Student: The target is a bacterial GrpB family protein: MPVVLADYDPAWPAIAAGLAARLEVLGSVLATLHHIGSTSVPGLVAKPIIDLMPVVTDVDALDQLRSRVESLGFEWHGELGIAGRRYCTLDDIGHRRAQLHFFAAGAPNVERHLAFRDYLRAHPEAARDYAREKRRARDLHPNDSHAYGDEKAAWIEEAEKRALLWVSEGRPSHRLAS

The starting minibinder is: MYPMTPSDRRKLEKYAREALAYLERKLASQPDATPEERERIARRVAARYANGPGGYWDGFGDPNATDDLAALEALR

Predicted starting complex, target first:
């Protein structure tokens, strides 16, 4: 399966916001919601798939609202390998458009995702390094998305460590607007 | 505890089979790997699907990514 990377599209934040607004059907179960993943980092090359992380008050309460999520056109996958997650996908004629990663408030996954996103937003050189790593991995594995992901894993792991350290130090210097 | 439907199980099993298929390709590319190296490779592949750094989900551009070790073991 080809690995498709698109240049950053400035429409991605508006698309993410539109999808986020539709999830308001979850009412008070939805505590907050974040645009995450590479499409949430301005200027970063990405697979053109929006990742959202809706944070809920309680995953059992969310499970009672499964049909509301499905009524928006999402396919529900349950935990799909990550305990405490509810994973959902939105496809349009065989093209993945969006993915939802539900977590309860306080889940460690929430901090990990936000630290990584915020770090790349605040550190343009790190975002450029990540773009180079993605292109390198795509060039090595143009038709194998598993090998593409595996090729980048060490870089992502190290960047995540730096991101979590940066957050723990109070997010020093080089903050970027929005 | 999440109650897994038959559909949820089929999706998880599909991802586990894809993870095992990738593991087989990776091991085939390293025919001189020692048993210890082969085990390390297998654990990294399983961790990427179950709980690895790809939990940030650069693998989420890939609908087949999974972190479930139990699914990998079910296919052994």
């Amino acid at each position: 399966m080809p690995v498709v990377l698109a240049d950053y599209d400035p429409a991605w934040p508006a698309i993410a916001a539109g999808l986020a607004a539709r999830l308001e059907v979850l009412g008070s179960v939805l505590a907050t919601l974040h645009h995450i993943g590479s499409t949430s980092v301005p200027g970063l090359v990405a697979k053109p798939i929006i990742d959202l992380m809706p944070v809920v008050t309680d995953v059992d309460a969310l499970d009672q609202l499964r049909s509301r999520v499905e009524s928006l056109g999402f396919e529900w996958h349950g935990e799909l390998g990550i305990a405490g997650r509810r994973y959902c996908t939105l496809d349009d004629i065989g093209h993945r458009r969006a993915q939802l990663h539900f977590f309860a408030a306080g889940a460690p996954n929430v901090e990990r995702h936000l630290a990584f996103r915020d770090y790349l937003r605040a550190h343009p050189e790190a975002a450029r390094d990540y773009a180079r790593e993605k292109r390198r991995a795509r060039d090595l594995h143009p038709n194998d998305s598993h090998a593409y992901g595996d090729e980048k894993a060490a870089w992502i792991e190290e960047a995540e460590k730096r991101a979590l350290l940066w957050v723990s130090e109070g997010r020093p210097s080089h903050r970027l607007a929005s | 505890m999440y109650p897994m439907t038959p559909s949820d199980r089929r999706k998880l099993e599909k991802y586990a089979r894809e993870a095992l298929a990738y593991l087989e390709r990776k091991l085939a590319s390293q025919p001189d790997a020692t048993p210890e190296e082969r085990e390390r490779i297998a654990r990294r592949v399983a961790a990427r699907y179950a709980n690895g750094p790809g939990g940030y989900w650069d693998g989420f551009g890939d609908p087949n990514a999974t972190d479930d070790l139990a699914a990998l073991e079910a296919l052994r």

Tutor: Every structure and every effect on binding discussed here comes from computation, not experiment.

Student: The first variant has Y2D and D67N. The binder's loop residue Y2 lies against target D63, G78, E79 and R86 and hydrogen-bonds to W76; its D67, in helix 3, grazes target G81. Do these swaps weaken binding?

Tutor: Yes, they are predicted to, so the start remains our reference, the best design so far. The variant cannot be placed reliably. Trading a ring for a negative charge beside target D63 and E79 may be responsible, though neither swap is isolated.

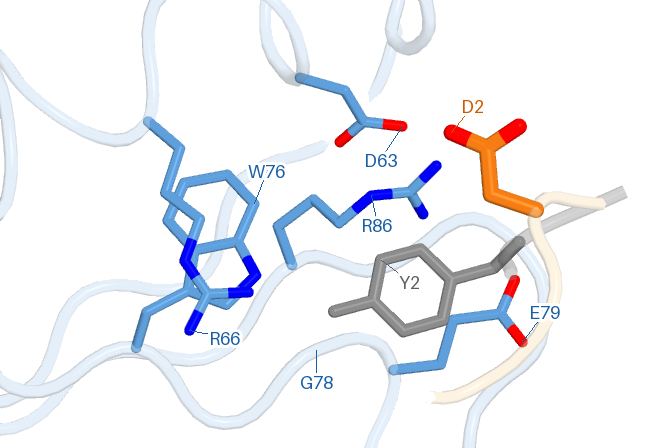
Y2D laid onto the reference pose, with the old side chain gray, the new one orange, and target residues including D63, W76, E79 and R86 blue. The close-ups each come from a single predicted structure, whose polar contacts are dashed; the text goes by what most predictions agree on, which may be fewer bonds.

Student: Binder loop residue T5 skims target R66, and R48 in binder helix 2 rests on target D150. Is the binder improved by T5D with R48K?

Tutor: It appears not; predicted binding worsens greatly. No dependable model of the complex emerges, so contacts cannot explain why.

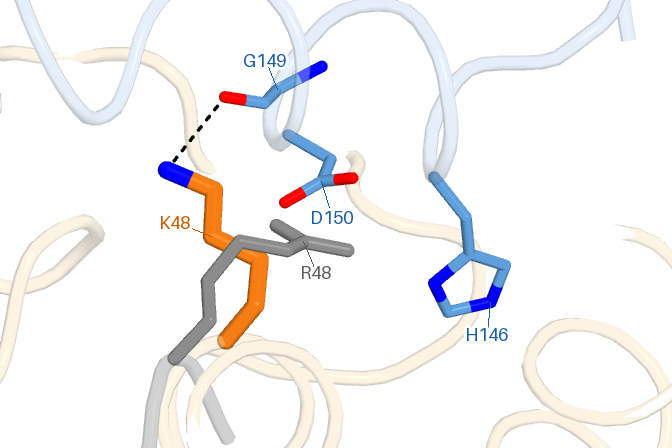
R48K beside target H146, G149 and D150.

Student: Target H146 is brushed by E18 in binder helix 1 and met more fully by Y49 in helix 2. True or false: the E18H, Y49H variant and the reference bind about equally?

Tutor: False; the variant is predicted to bind worse. Its placement is uncertain, so a poorer fit of the smaller ring against target H146 is only a guess.

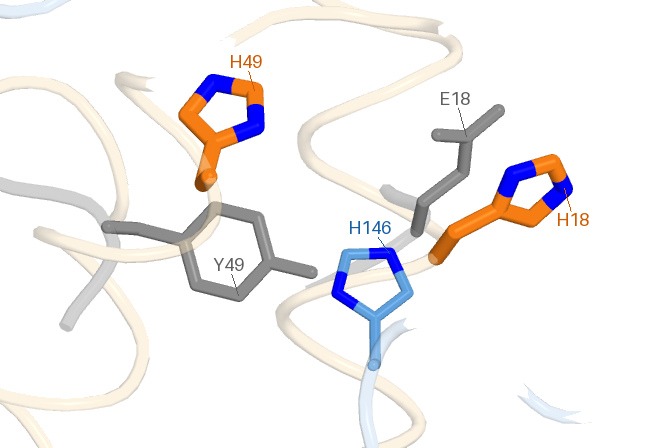
Y49H and E18H around target H146.

Student: Y15 in binder helix 1 leans on target L80, while binder D67 just reaches target G81. What would Y15L with D67P do to complex formation?

Tutor: It is predicted to be favoured, and this becomes the reference. L15 keeps the L80 contact, P67 has no steady partner, and binder P63 now meets target R112. Leucine may suit its nonpolar neighbour, or proline may steady helix 3; the credit cannot be divided.

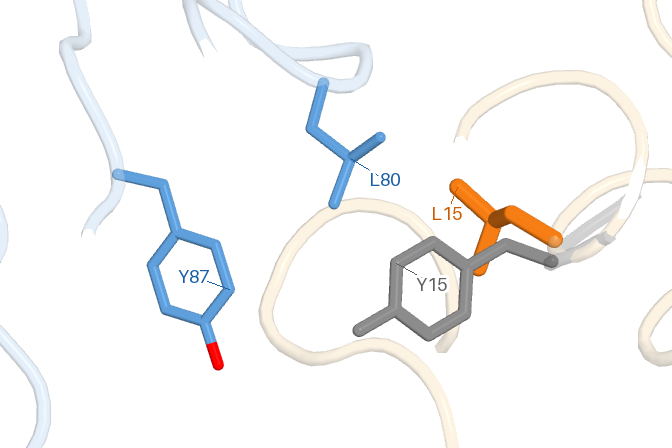
Y15L near target L80 and Y87.

Student: In this reference, binder R48 hydrogen-bonds to target H146 and lies against it and G149. With R48N alone, would the complex be more or less stable?

Tutor: Far more stable in the prediction, so it is carried forward. N48 hydrogen-bonds to the H146 backbone and still touches G149. Elsewhere, binder W57 gains target G37, while binder R25 loses its salt bridge to target D144. A short, neutral amide probably fits this spot better than a long, charged chain.

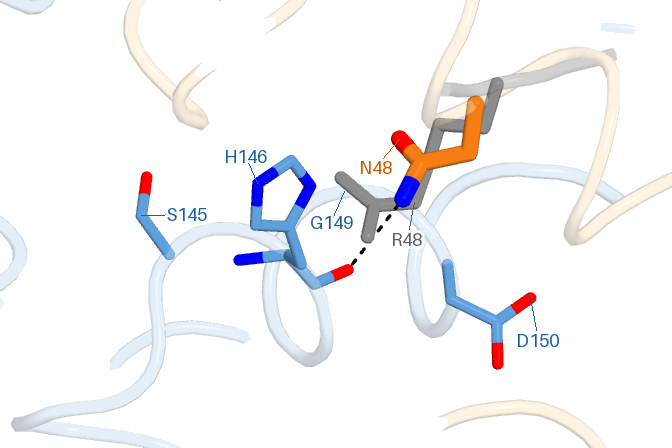
R48N with target S145, H146, G149 and D150.

Student: N51 in binder helix 2 touches target I82 and bonds through its backbone to R85. Binder loop residue F60 contacts target R112, H113, F116 and E160. Do N51M and F60P weaken binding?

Tutor: No, they strengthen predicted binding, and both join the reference. M51 keeps the old contacts and adds target H101 and H113; P60 sits against target F116, I156 and E160. Binder G61 and P63 engage target R112, although N48's contacts lapse. Methionine plausibly fills more space while proline shapes the loop, but their effects are not separated.

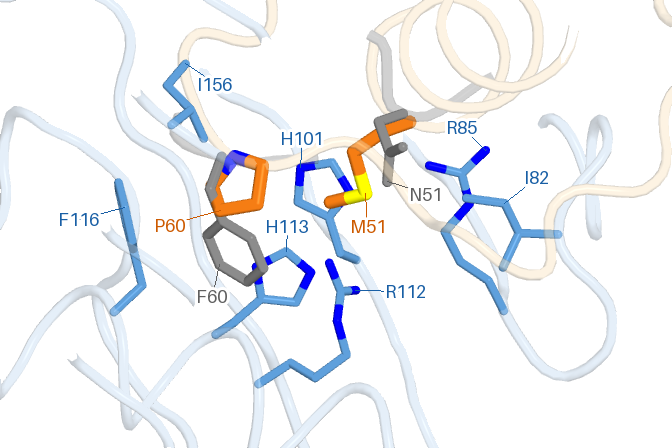
F60P and N51M among target I82, H101, H113, F116 and I156.

Student: In that binder loop, W57 nestles against target I36, G37, D51 and H113, and the G61 backbone bonds to target R112. Is the binder improved by W57S with G61D?

Tutor: It appears not; computed binding is much worse. S57 hydrogen-bonds to target K152 and D61 keeps the backbone bond, but the ring's contacts vanish, as does binder M51's packing. A small polar group probably cannot replace tryptophan's broad surface, though losing glycine's flexibility could also hurt.

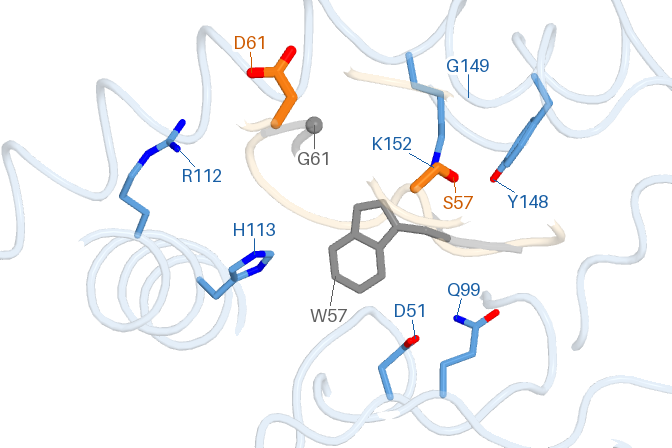
W57S and G61D with target D51, R112, H113 and K152.

Student: Binder Y49 rests on target H146, and binder M51 reaches target I82, H101 and H113. Suppose I claim that Y49R with M51L leaves binding about equal. True or false?

Tutor: False; modelled binding is worse. R49 finds no lasting contact, and L51 retains only I82, also losing the backbone bond to target R85. Branched leucine may lack methionine's reach, and the missing tyrosine may add to the cost.

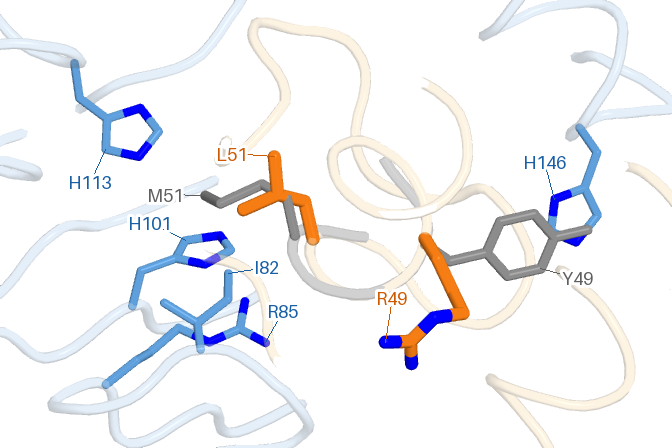
M51L and Y49R with target I82, R85, H101, H113 and H146.

Student: R25 in binder helix 1 now has its salt bridge to target D144 again. R44 in helix 2 bridges to target E157 and lies along A153 and A154. How would R25K with R44M affect complex formation?

Tutor: It is predicted to be strongly disfavoured, with no trustworthy bound arrangement. Methionine cannot form a salt bridge and lysine is shorter than arginine, so disrupted charge pairing is a reasonable suspicion.

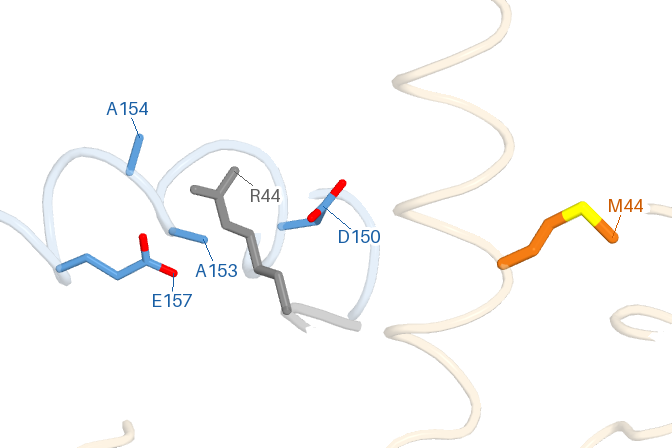
R44M laid onto the reference pose, near target D150, A153, A154 and E157.

Student: Binder loop residue Y56 contacts target M1, I49 and R96, and T66 in helix 3 shares a backbone hydrogen bond with target G81. Would Y56S and T66S make the complex more or less stable?

Tutor: Less stable, by prediction. S66 preserves its bond, while S56 exchanges the ring's contacts for hydrogen bonds to target Q99. That suggests, without isolating it, that the new bonds do not repay the lost packing.

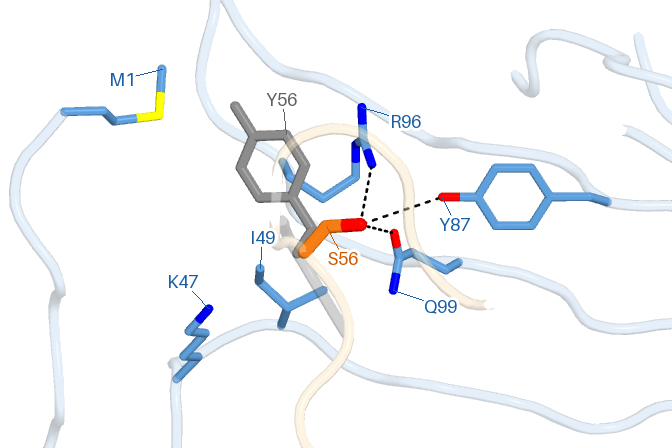
Y56S among target M1, I49, R96 and Q99.

Student: Binder loop residue P53 sits against target L80 and Y87, and binder Y49 against target H146. Does Y49W with P53I weaken binding?

Tutor: Yes, predicted binding falls sharply. W49 still meets H146, and I53 even adds target H77 and backbone bonds to Y87 and R96. However, binder M51, G55 and D58 lose contacts with target H101, H146 and K47, respectively. Removing proline's constraint or enlarging the ring may distort the neighbouring stretch.

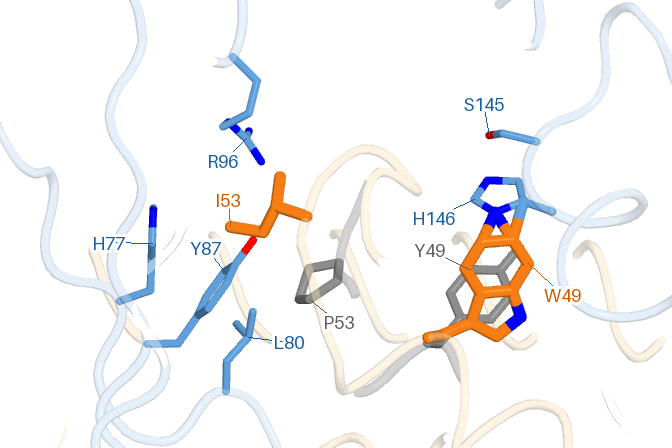
P53I and Y49W with target H77, L80, Y87, R96 and H146.

Student: Y22 in binder helix 1 touches target A147 and D150, hydrogen-bonding to the latter, and binder loop residue P63 touches target R112. Do Y22N and P63Q improve the binder?

Tutor: Apparently not; expected binding is far weaker. N22 keeps the hydrogen bond without the packing, Q63 only skims target R112 and E157, and binder K26 loses its salt bridge to D150. The two rings may supply a fit that flexible amides cannot.

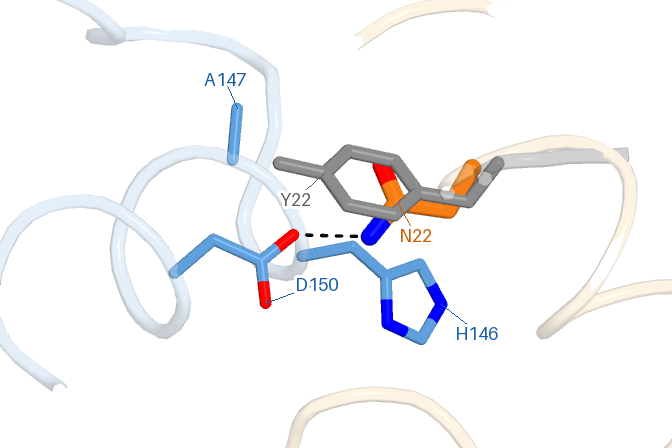
Y22N beside target H146, A147 and D150.

Student: Binder Y2 still occupies its patch around target W76 and E79, and binder loop residue G59 lightly contacts target Y130 and I156. True or false: Y2A with G59W binds about as well as the reference?

Tutor: False; it is predicted to bind far worse. A2 makes only glancing contacts, W59 lodges against target H113 and F116, and the binder shifts, losing contacts with target H77, R96 and H101. A lost anchor, new bulk in the loop, or both could be responsible.

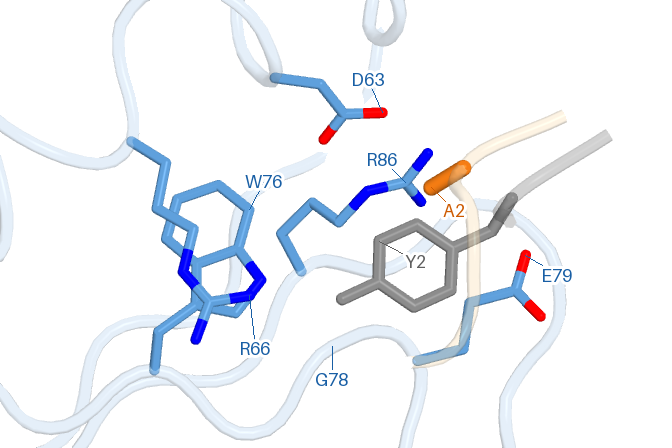
Y2A with target D63, W76, G78, E79 and R86.

Student: Binder loop residue G54 grazes target H146, and D68 in binder helix 3 has no regular partner. What is the forecast for complex formation with G54F and D68L?

Tutor: It is predicted to be favoured, making this the reference. F54 settles against target H77, L80, Y87 and T89, L68 reaches target G81, and binder P67 gains target G81 and A83. The added nonpolar contact from either swap or both seems to outweigh losses at binder Y2, K11 and L12.

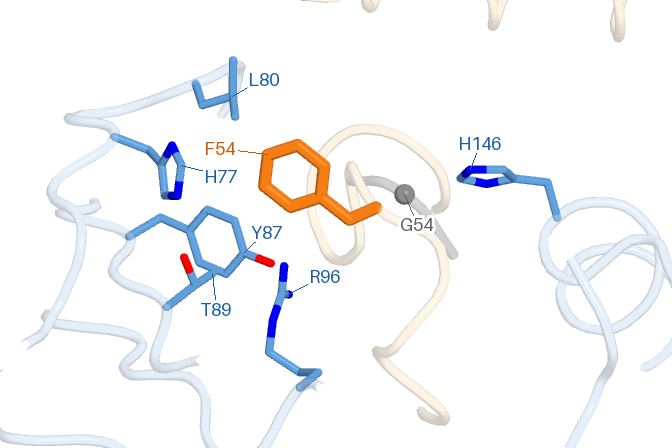
G54F among target H77, L80, Y87 and T89.

Student: Binder loop residue D58 forms salt bridges with target K134 and K152, touches K47 and Y148, and hydrogen-bonds to Y148. Binder Y56 still meets target M1, I49 and R96. With Y56I and D58S, is the complex more or less stable?

Tutor: Less stable, as modelled. I56 exchanges target M1 for Q99, and S58 hydrogen-bonds to target Y130 and K152 but makes no salt bridges. This lysine-rich patch probably prefers a negative charge, although Y56I may share the blame.

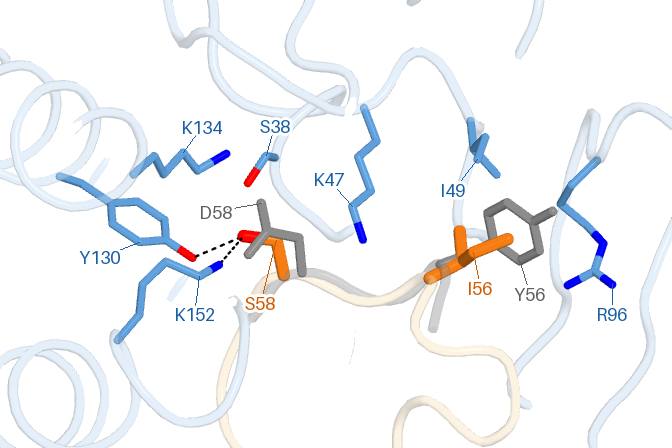
D58S and Y56I with target K47, I49, R96, Y130, K134 and K152.

Student: Binder R44 spans target A153, A154 and E157, and binder Y49 remains on target H146. Do R44K and Y49T weaken binding?

Tutor: Yes, according to the prediction. K44 keeps the E157 salt bridge but leaves the alanines, T49 hardly reaches H146, and binder F54 loses target H77 and T89. Both smaller side chains cover less of the target, which may explain the decline despite the preserved charge.

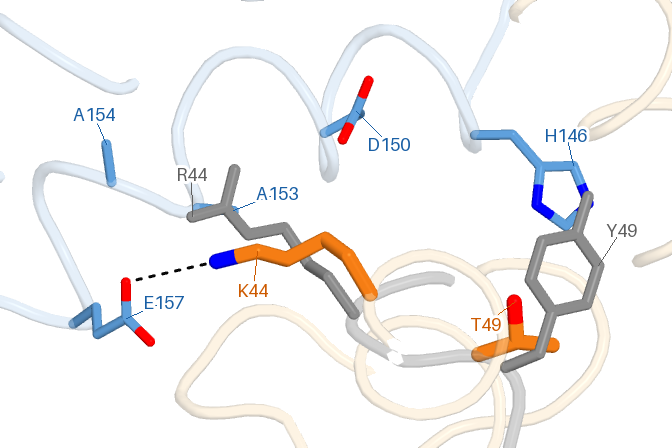
R44K and Y49T with target H146, A153, A154 and E157.

Student: Which design is best overall?

Tutor: The one combining Y15L, R48N, N51M, G54F, F60P, D67P and D68L. It has a confidently modelled interface and is predicted to bind far better than the start: MYPMTPSDRRKLEKLAREALAYLERKLASQPDATPEERERIARRVAANYAMGPFGYWDGPGDPNATPLLAALEALR

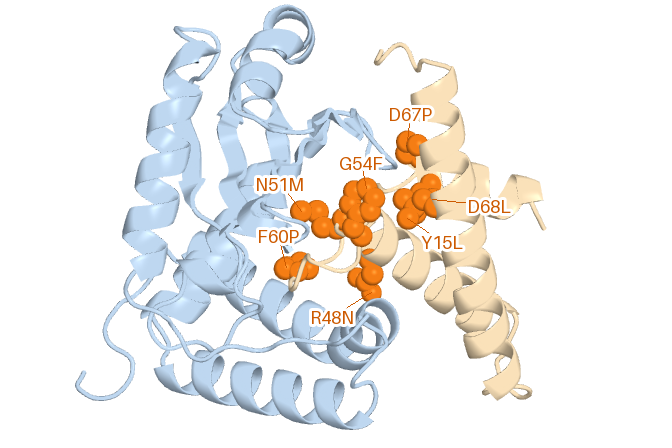
The whole final complex, with the target pale blue, the binder pale orange and side chains that differ from the start as orange spheres.

Student: So what does this target want from a binder?

Tutor: The predictions favour a central stretch of large nonpolar or aromatic binder residues, M51, F54, Y56 and W57, with prolines at 53, 60 and 63. Around it, they favour tyrosines at 2, 22 and 49, and nonpolar L15, P67 and L68 near target L80 and G81. Charges should be complementary: binder D58 faces target K134 and K152, while binder R25, K26 and R44 face target D144, D150 and E157. Short, neutral asparagine at 48 has the clearest support, since all other swaps come in pairs.

With that caveat, the predictions argue against trading interface rings for small side chains, neutralising binder 44 or 58, replacing Y49, or adding bulk at 59. New hydrogen bonds do not appear to rescue a variant that gives up its packing.